Interviewer: The target is a polymerase beta nucleotidyltransferase domain-containing protein from the Patescibacteria group, possibly just one domain of it: MPRQTHEASLRKALARYRPSRAYLFGSRTRGDADAESDIDLLLIKETSQPFLERLKEFALLLPKDLPRVDAFIYTPEEFETMQERENPLVMRALREGTLLYEASH

The starting nanobody, numbered sequentially along its chain, is: QVQLVESGGALVQPGGSLRLSCAASGFTSRIDNMRWYRQAPGKEREWVAGMMRPPSSASYEDSVKGRFTISRDDARNTVYLQMNSLKPEDTAVYYCNVNYYEQYWGQGTQVTVSS

Folding the sequences together gives this model.
């Protein structure tokens, strides 16, 4: 089952990256995706890194055999501000996103 | 087994209020994102309100802002929708939607706003 295999690989990478939470959204949550569809992720992570460095660090943890992963990695404060302003990306994740990973507390 | 049970739907006059509840069971951890959707006859199901786990704020569809309030009681795994100043246009079946690694839907509760 290709979709479940992709999620297991994603969860392993997420467990190594250790965001607070990660959400899958976009076509894969709407049921109109196939095995080659992009993987859209929103991650919430406490970090002092600039945005692009977050993306580079996470990308190194991803298996090479996945479809393209579009990751959006925000701090809790950035996420709260974006939600308050009704940022379209955050609103899509809020409306249709599925929790894929949550760090242990 | 994960289960969602909505309740509180009723027939009410315009200007009235209702409180919907959605009790969730079968989860092993706190539910993350709780949502309300509605579907009027002949229309597609539409998102009404959503609330992620704290420290997130509630979000609402424009037509219900200021009239509806979503809230959650994590101790009871229950989400609520307080609906005030109800209009005939709010007539619909209201569905609870919960996200916990998968999306789960309740069977819905009917709200009818009519004189």

All structures and effects on binding here are computational predictions, not measurements.

What does R35M do in CDR1?

Designer: It brings a large predicted loss. The binder's Arg35 hydrogen-bonds to the backbone of target Leu94, Arg95 and Gly97, around the end of a helix. Methionine cannot donate those bonds, which may be why the mutant has no reliable modelled placement.

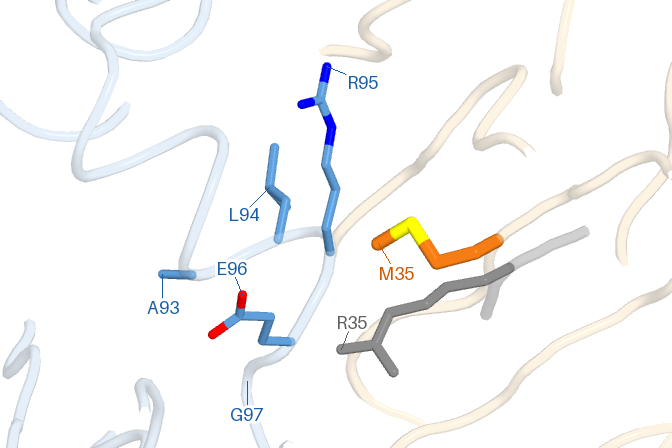
R35M near target Leu94, Arg95 and Gly97, with the old side chain gray, the new one orange and target residues blue. Each close-up shows one of several predicted models, with close polar atoms joined by dashes; only those that persist from model to model count as bonds in the text.

Interviewer: What about N99R in CDR3?

Designer: That mutant is predicted to bind more weakly. The binder's Asn99 hydrogen-bonds to target Thr98 and the backbone of Gly97 and Leu99. Arginine keeps a backbone bond with Leu99 and reaches the backbone of target Thr29, but loses the bonds to Gly97 and Thr98. A short amide probably fits this strand better.

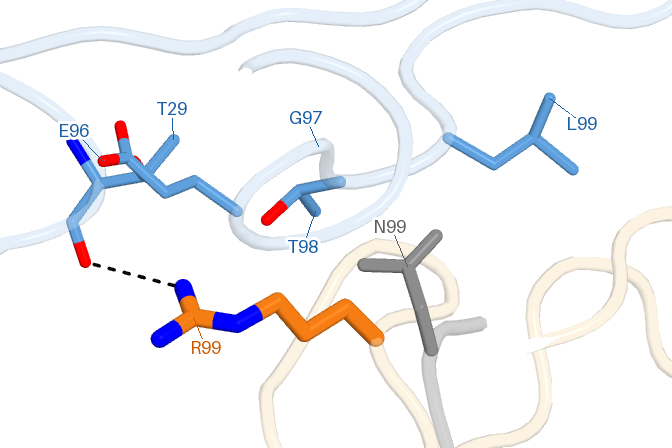
N99R with target Thr29, Gly97, Thr98 and Leu99.

Interviewer: How does M52Q fare in CDR2?

Designer: It is predicted to be very damaging. The binder's Met52 rests against target Tyr23, Phe79 and Leu94, and with glutamine no dependable complex emerges. The two side chains are similar in size, so the likely cost is putting a polar amide against a hydrophobic patch.

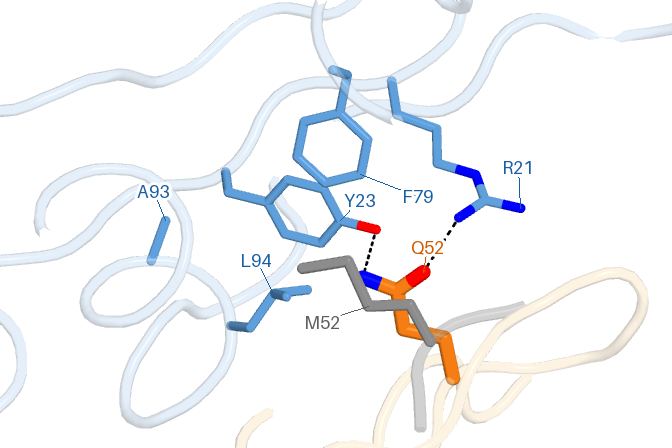
M52Q with target Tyr23, Phe79 and Leu94.

Interviewer: And D32P in CDR1 together with S59Y in CDR2?

Designer: The pair is predicted to bind far more weakly, with no settled binding mode. The binder's Asp32 forms a salt bridge with target Arg21 and a hydrogen bond with Tyr23, while its Ser59 bonds to target Gln83 and touches Met91. Proline removes the charge and tyrosine adds bulk, but their effects cannot be separated.

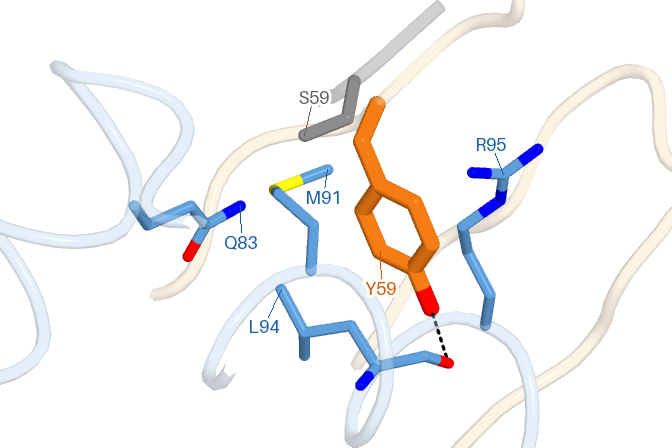
S59Y with target Gln83, Met91, Leu94 and Arg95.

Interviewer: What happens with P55A in CDR2?

Designer: It gives a predicted loss. The binder's Pro55 leans on target Glu80, whereas alanine makes no consistent contact, and the bond from binder Ser59 to target Gln83 also goes. Proline may both supply a contact and hold the loop in shape.

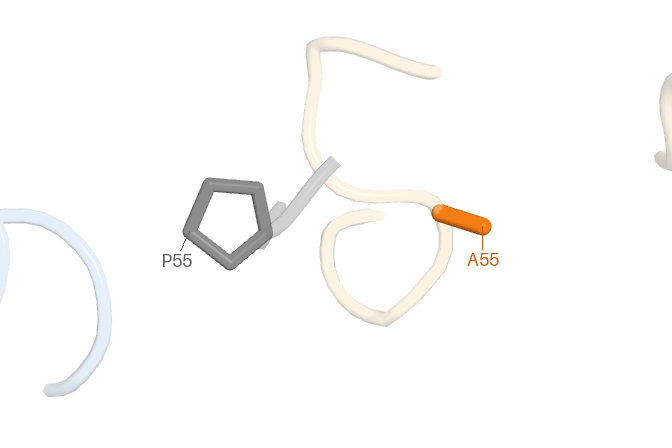
P55A, with the old binder laid onto the new pose and no target residue close enough to draw.

Interviewer: What about S56P, one position along?

Designer: This mutant is predicted to bind much more weakly, and its placement is uncertain. The binder's Ser56 only grazes target Gln83, so lost contacts hardly explain the result. A further proline might force the loop into an unsuitable shape.

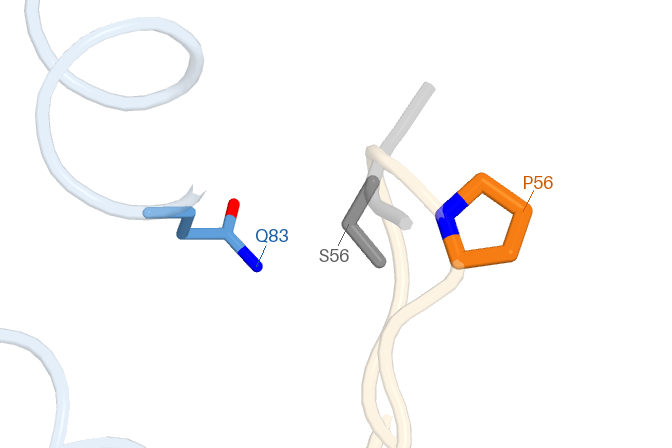
S56P beside target Gln83.

Interviewer: What comes of combining D32M and N99Q?

Designer: A large predicted loss, without a trustworthy model of the complex. Methionine removes binder Asp32's pairing with target Arg21. Glutamine keeps the amide of binder Asn99 but extends it, possibly out of register with target Gly97, Thr98 and Leu99. Either or both could be responsible.

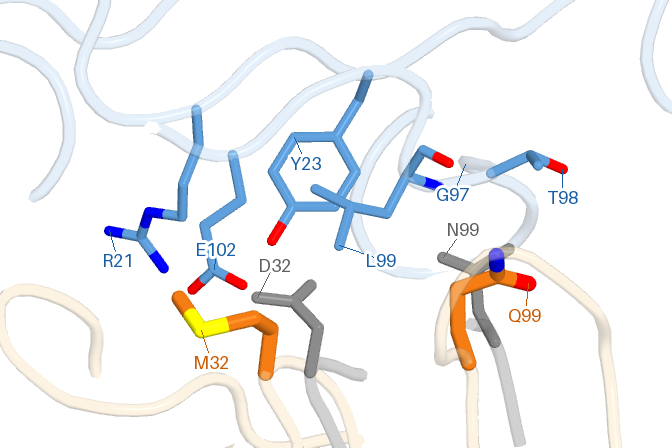
D32M and N99Q with target Arg21, Tyr23, Gly97, Thr98 and Leu99.

Interviewer: How about M34A in CDR1?

Designer: It is predicted to be advantageous, and this mutant becomes the parent sequence. Neither methionine nor alanine here makes lasting contact with the target. The new bonds appear in CDR3, where binder Tyr100 reaches target Glu102 and binder Tyr101 reaches that residue's backbone. The smaller side chain may let the loops settle differently, though the contacts don't show how.

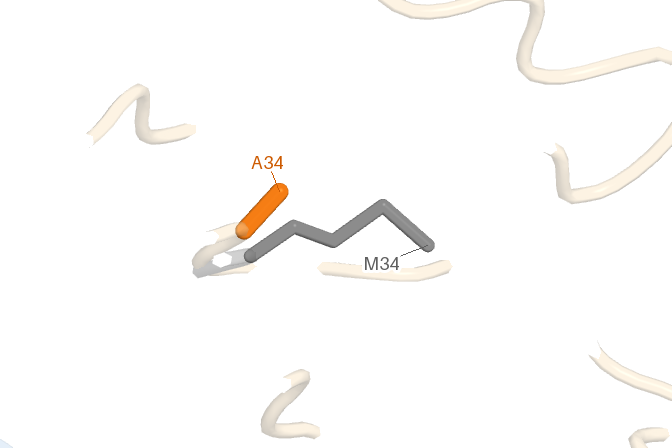
M34A, with no target residue close enough to draw.

Interviewer: What does Y101S do in CDR3?

Designer: The mutant is predicted to bind more weakly than the new parent sequence. The binder's Tyr101 lies along target Leu99, Leu100 and Tyr101 and bonds to the backbone of Glu102. Serine merely brushes the target, and neighbouring binder Tyr100 loses its hold on target Leu99 and Glu102. The ring seems to steady this stretch against the strand.

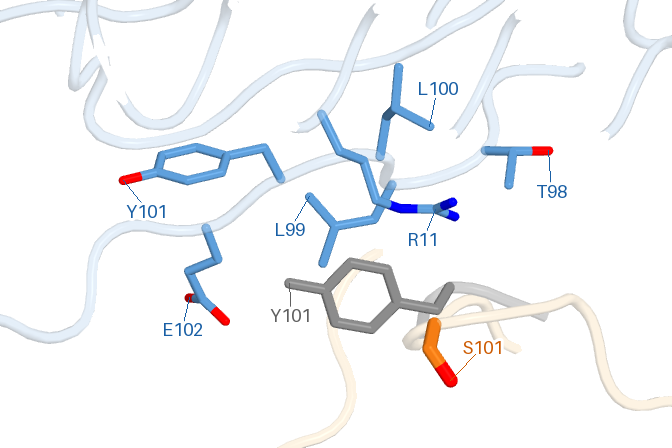
Y101S with target Leu99, Leu100, Tyr101 and Glu102.

Interviewer: And N33M in CDR1 with M52F in CDR2?

Designer: Together they give a large predicted gain, and both enter the parent sequence. Binder position 33 trades a hydrogen bond to the backbone of target Leu94 for contact with Tyr23, Leu94, Gly97 and Thr98. The binder's Phe52 keeps methionine's contacts with target Tyr23, Phe79 and Leu94 and adds Gln83, Val90 and Ala93.

Fuller burial of this largely hydrophobic surface probably outweighs the lost hydrogen bonds, including binder Arg35's to target Arg95 and binder Ser59's to target Gln83. Neither mutation can be credited alone.

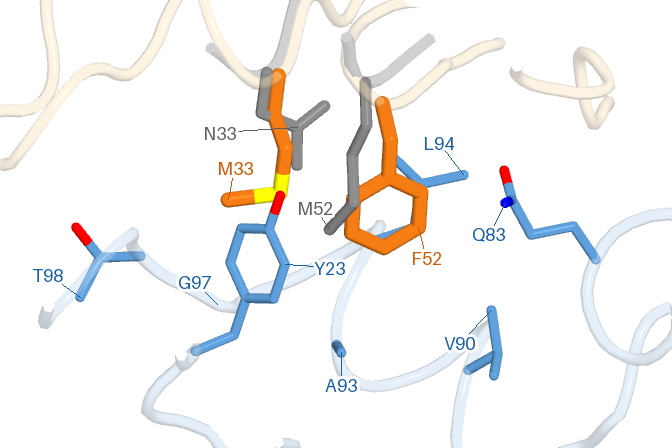
N33M and M52F with target Tyr23, Val90, Ala93, Leu94, Gly97 and Thr98.

Interviewer: What about R53W in CDR2 with Y100W in CDR3?

Designer: They are predicted to be severely damaging, leaving no convincing bound arrangement. The binder's Arg53 makes a salt bridge with target Glu102, and its Tyr100 hydrogen-bonds to the same glutamate while touching Leu99. The tryptophans remove both the charge and the hydroxyl and may crowd the site, but which matters more is unresolved.

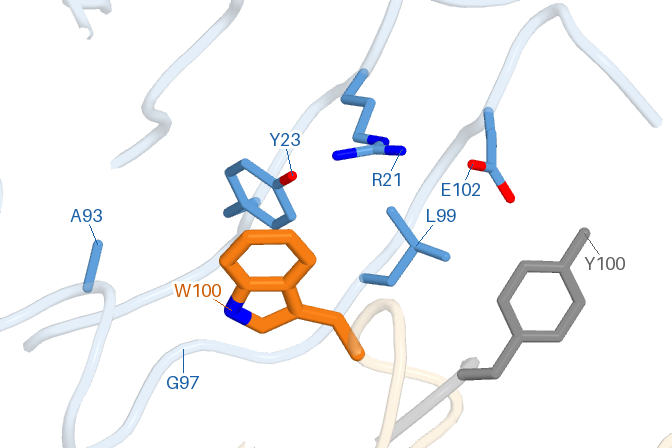
Y100W with target Arg21, Leu99 and Glu102.

Interviewer: How does F52Q compare with the parent sequence?

Designer: It is predicted to bind far more weakly. Glutamine finds a hydrogen bond to target Arg21 and still touches Phe79 and Leu94, but gives up Tyr23, Gln83, Val90 and Ala93. The binder's Met33 also leaves target Gly97 and Thr98. As with M52Q, a polar group appears to be a poor substitute for hydrophobic bulk here.

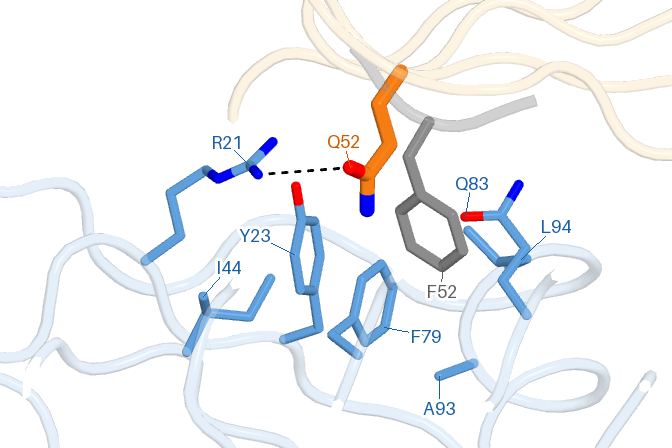
F52Q with target Arg21, Tyr23, Phe79, Ala93 and Leu94.

Interviewer: What is the effect of D32I?

Designer: The predicted loss is large. Isoleucine retains contact with target Leu99 but loses the aspartate's salt bridge to Arg21 and hydrogen bond to Tyr23. This points to a need for the carboxylate, consistent with the earlier double mutants carrying proline or methionine here.

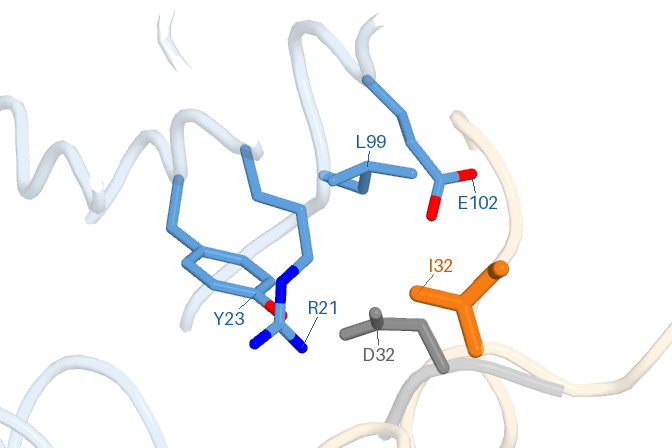
D32I with target Arg21, Tyr23 and Leu99.

Interviewer: And G50A with M51L in CDR2?

Designer: That combination is predicted to be strongly damaging. Both original binder residues only skim target Leu94. Ala50 now presses against it and Leu51 has no regular contact, while binder Met33 loses target Tyr23, Gly97 and Thr98. The pair may shift the binder off its hydrophobic seat, though the individual contributions are unknown.

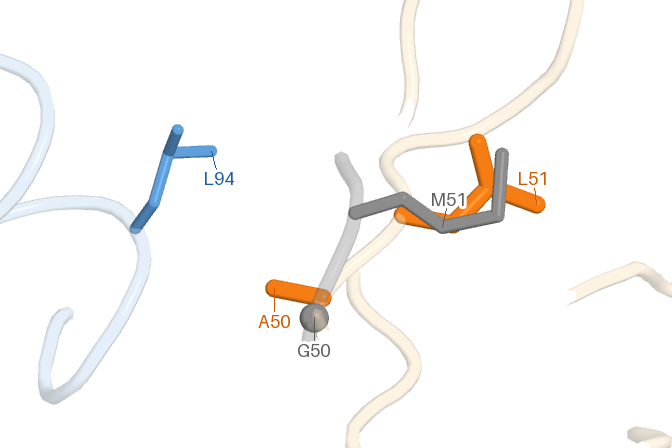
G50A and M51L beside target Leu94.

Interviewer: What if G50F is paired with F52I?

Designer: Binding is predicted to be much weaker. The binder's Phe50 meets target Met91, Leu94 and Arg95, but Ile52 keeps only Tyr23 from the former ring's broad footprint, and binder Trp47 loses target Leu94. Isoleucine may fill the site poorly, or the new ring may hold the surfaces apart. Moving the aromatic group evidently does not reproduce the fit.

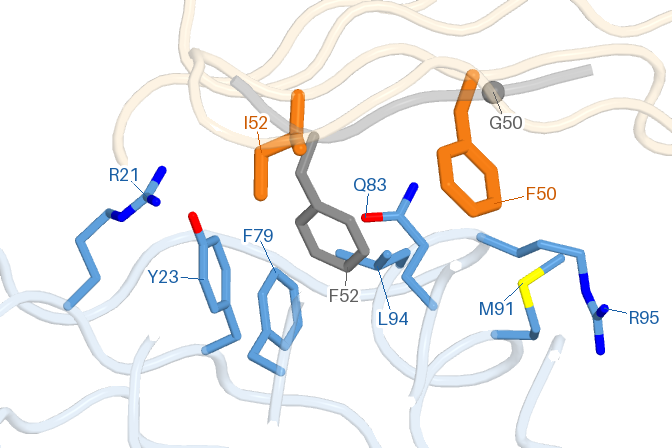
G50F and F52I with target Tyr23, Phe79, Met91, Leu94 and Arg95.

Interviewer: What does R53Y do on its own?

Designer: It causes a large predicted loss. Tyrosine makes a backbone hydrogen bond to target Arg21 but gives up the salt bridge with Glu102. The binder's Arg53 sits near the like charge of target Arg21, yet its pairing with the glutamate seems to outweigh that repulsion. The mutant containing R53W fits this reading.

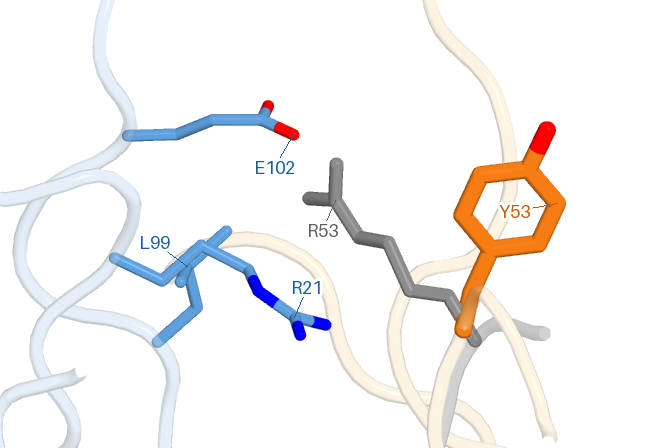
R53Y with target Arg21, Leu99 and Glu102.

Interviewer: How does S59L fare in CDR2?

Designer: It is predicted to bind more tightly and is carried forward. In the parent sequence, Ser59 touches target Met91 and no longer bonds to Gln83. Leucine reaches target Glu86, Met91 and Leu94, and binder Arg35 also gains contact with Leu94. The extra hydrophobic cover probably more than repays the loss of binder Ser56's bond to target Gln83. The earlier tyrosine here came with D32P, so it sets no clear size limit.

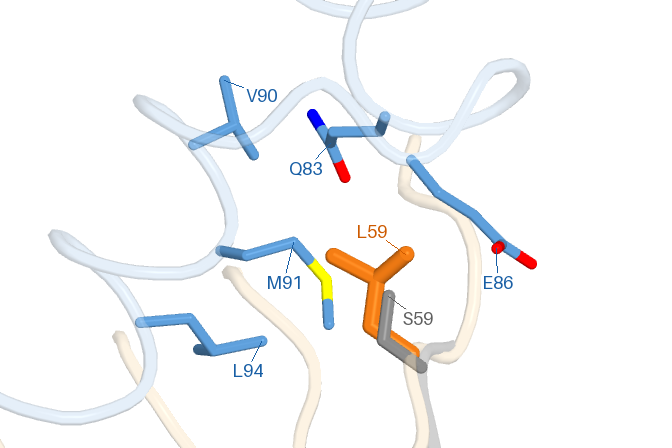
S59L with target Glu86, Met91 and Leu94.

Interviewer: Which design comes out best overall?

Designer: The one carrying N33M, M34A, M52F and S59L. It is predicted to bind far more tightly than the starting nanobody, with a confidently modelled interface.

Its sequence is: QVQLVESGGALVQPGGSLRLSCAASGFTSRIDMARWYRQAPGKEREWVAGMFRPPSSALYEDSVKGRFTISRDDARNTVYLQMNSLKPEDTAVYYCNVNYYEQYWGQGTQVTVSS

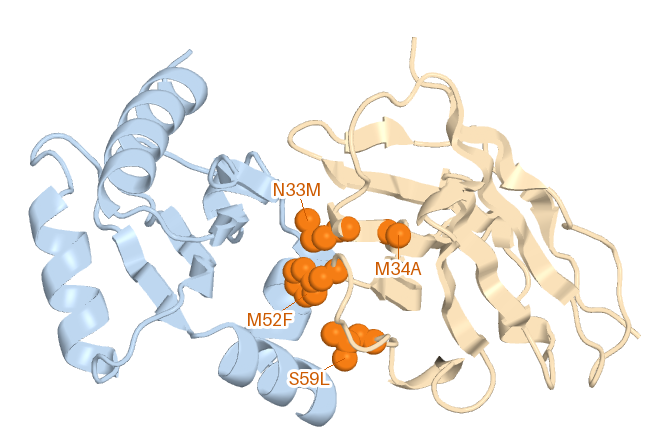
The final complex, with the target pale blue, the binder pale orange and side chains that differ from the start as orange spheres.

Interviewer: So what does this target want from a binder?

Designer: The predictions favor a well-filled hydrophobic centre with specific polar partners around it. The centre is target Tyr23, Phe79, Val90, Met91, Ala93 and Leu94. It is best covered by binder Phe52 together with Met33, with Leu59 extending the cover beside framework Trp47.

Around that, they favor an acid at binder position 32 for target Arg21 and Tyr23, and arginine at 53 for target Glu102. The target backbone at Leu94 and Gly97 suits hydrogen-bond donation from binder Arg35. The strand from target Thr98 to Glu102 suits a short amide at binder position 99, followed by Tyr100 and Tyr101. Proline at 55 and alanine at 34 are also favored, perhaps for loop shape. Binder Tyr37 bonds to the backbone of target Arg95 and binder Lys65 pairs with target Glu86, though neither is varied here.

The predictions argue against a polar side chain at binder position 52, uncharged replacements at 32, 35 or 53, a longer residue at 99, a small one at 101 and proline at 56. Enlarging Gly50 also looks risky, although that evidence comes only from double mutants.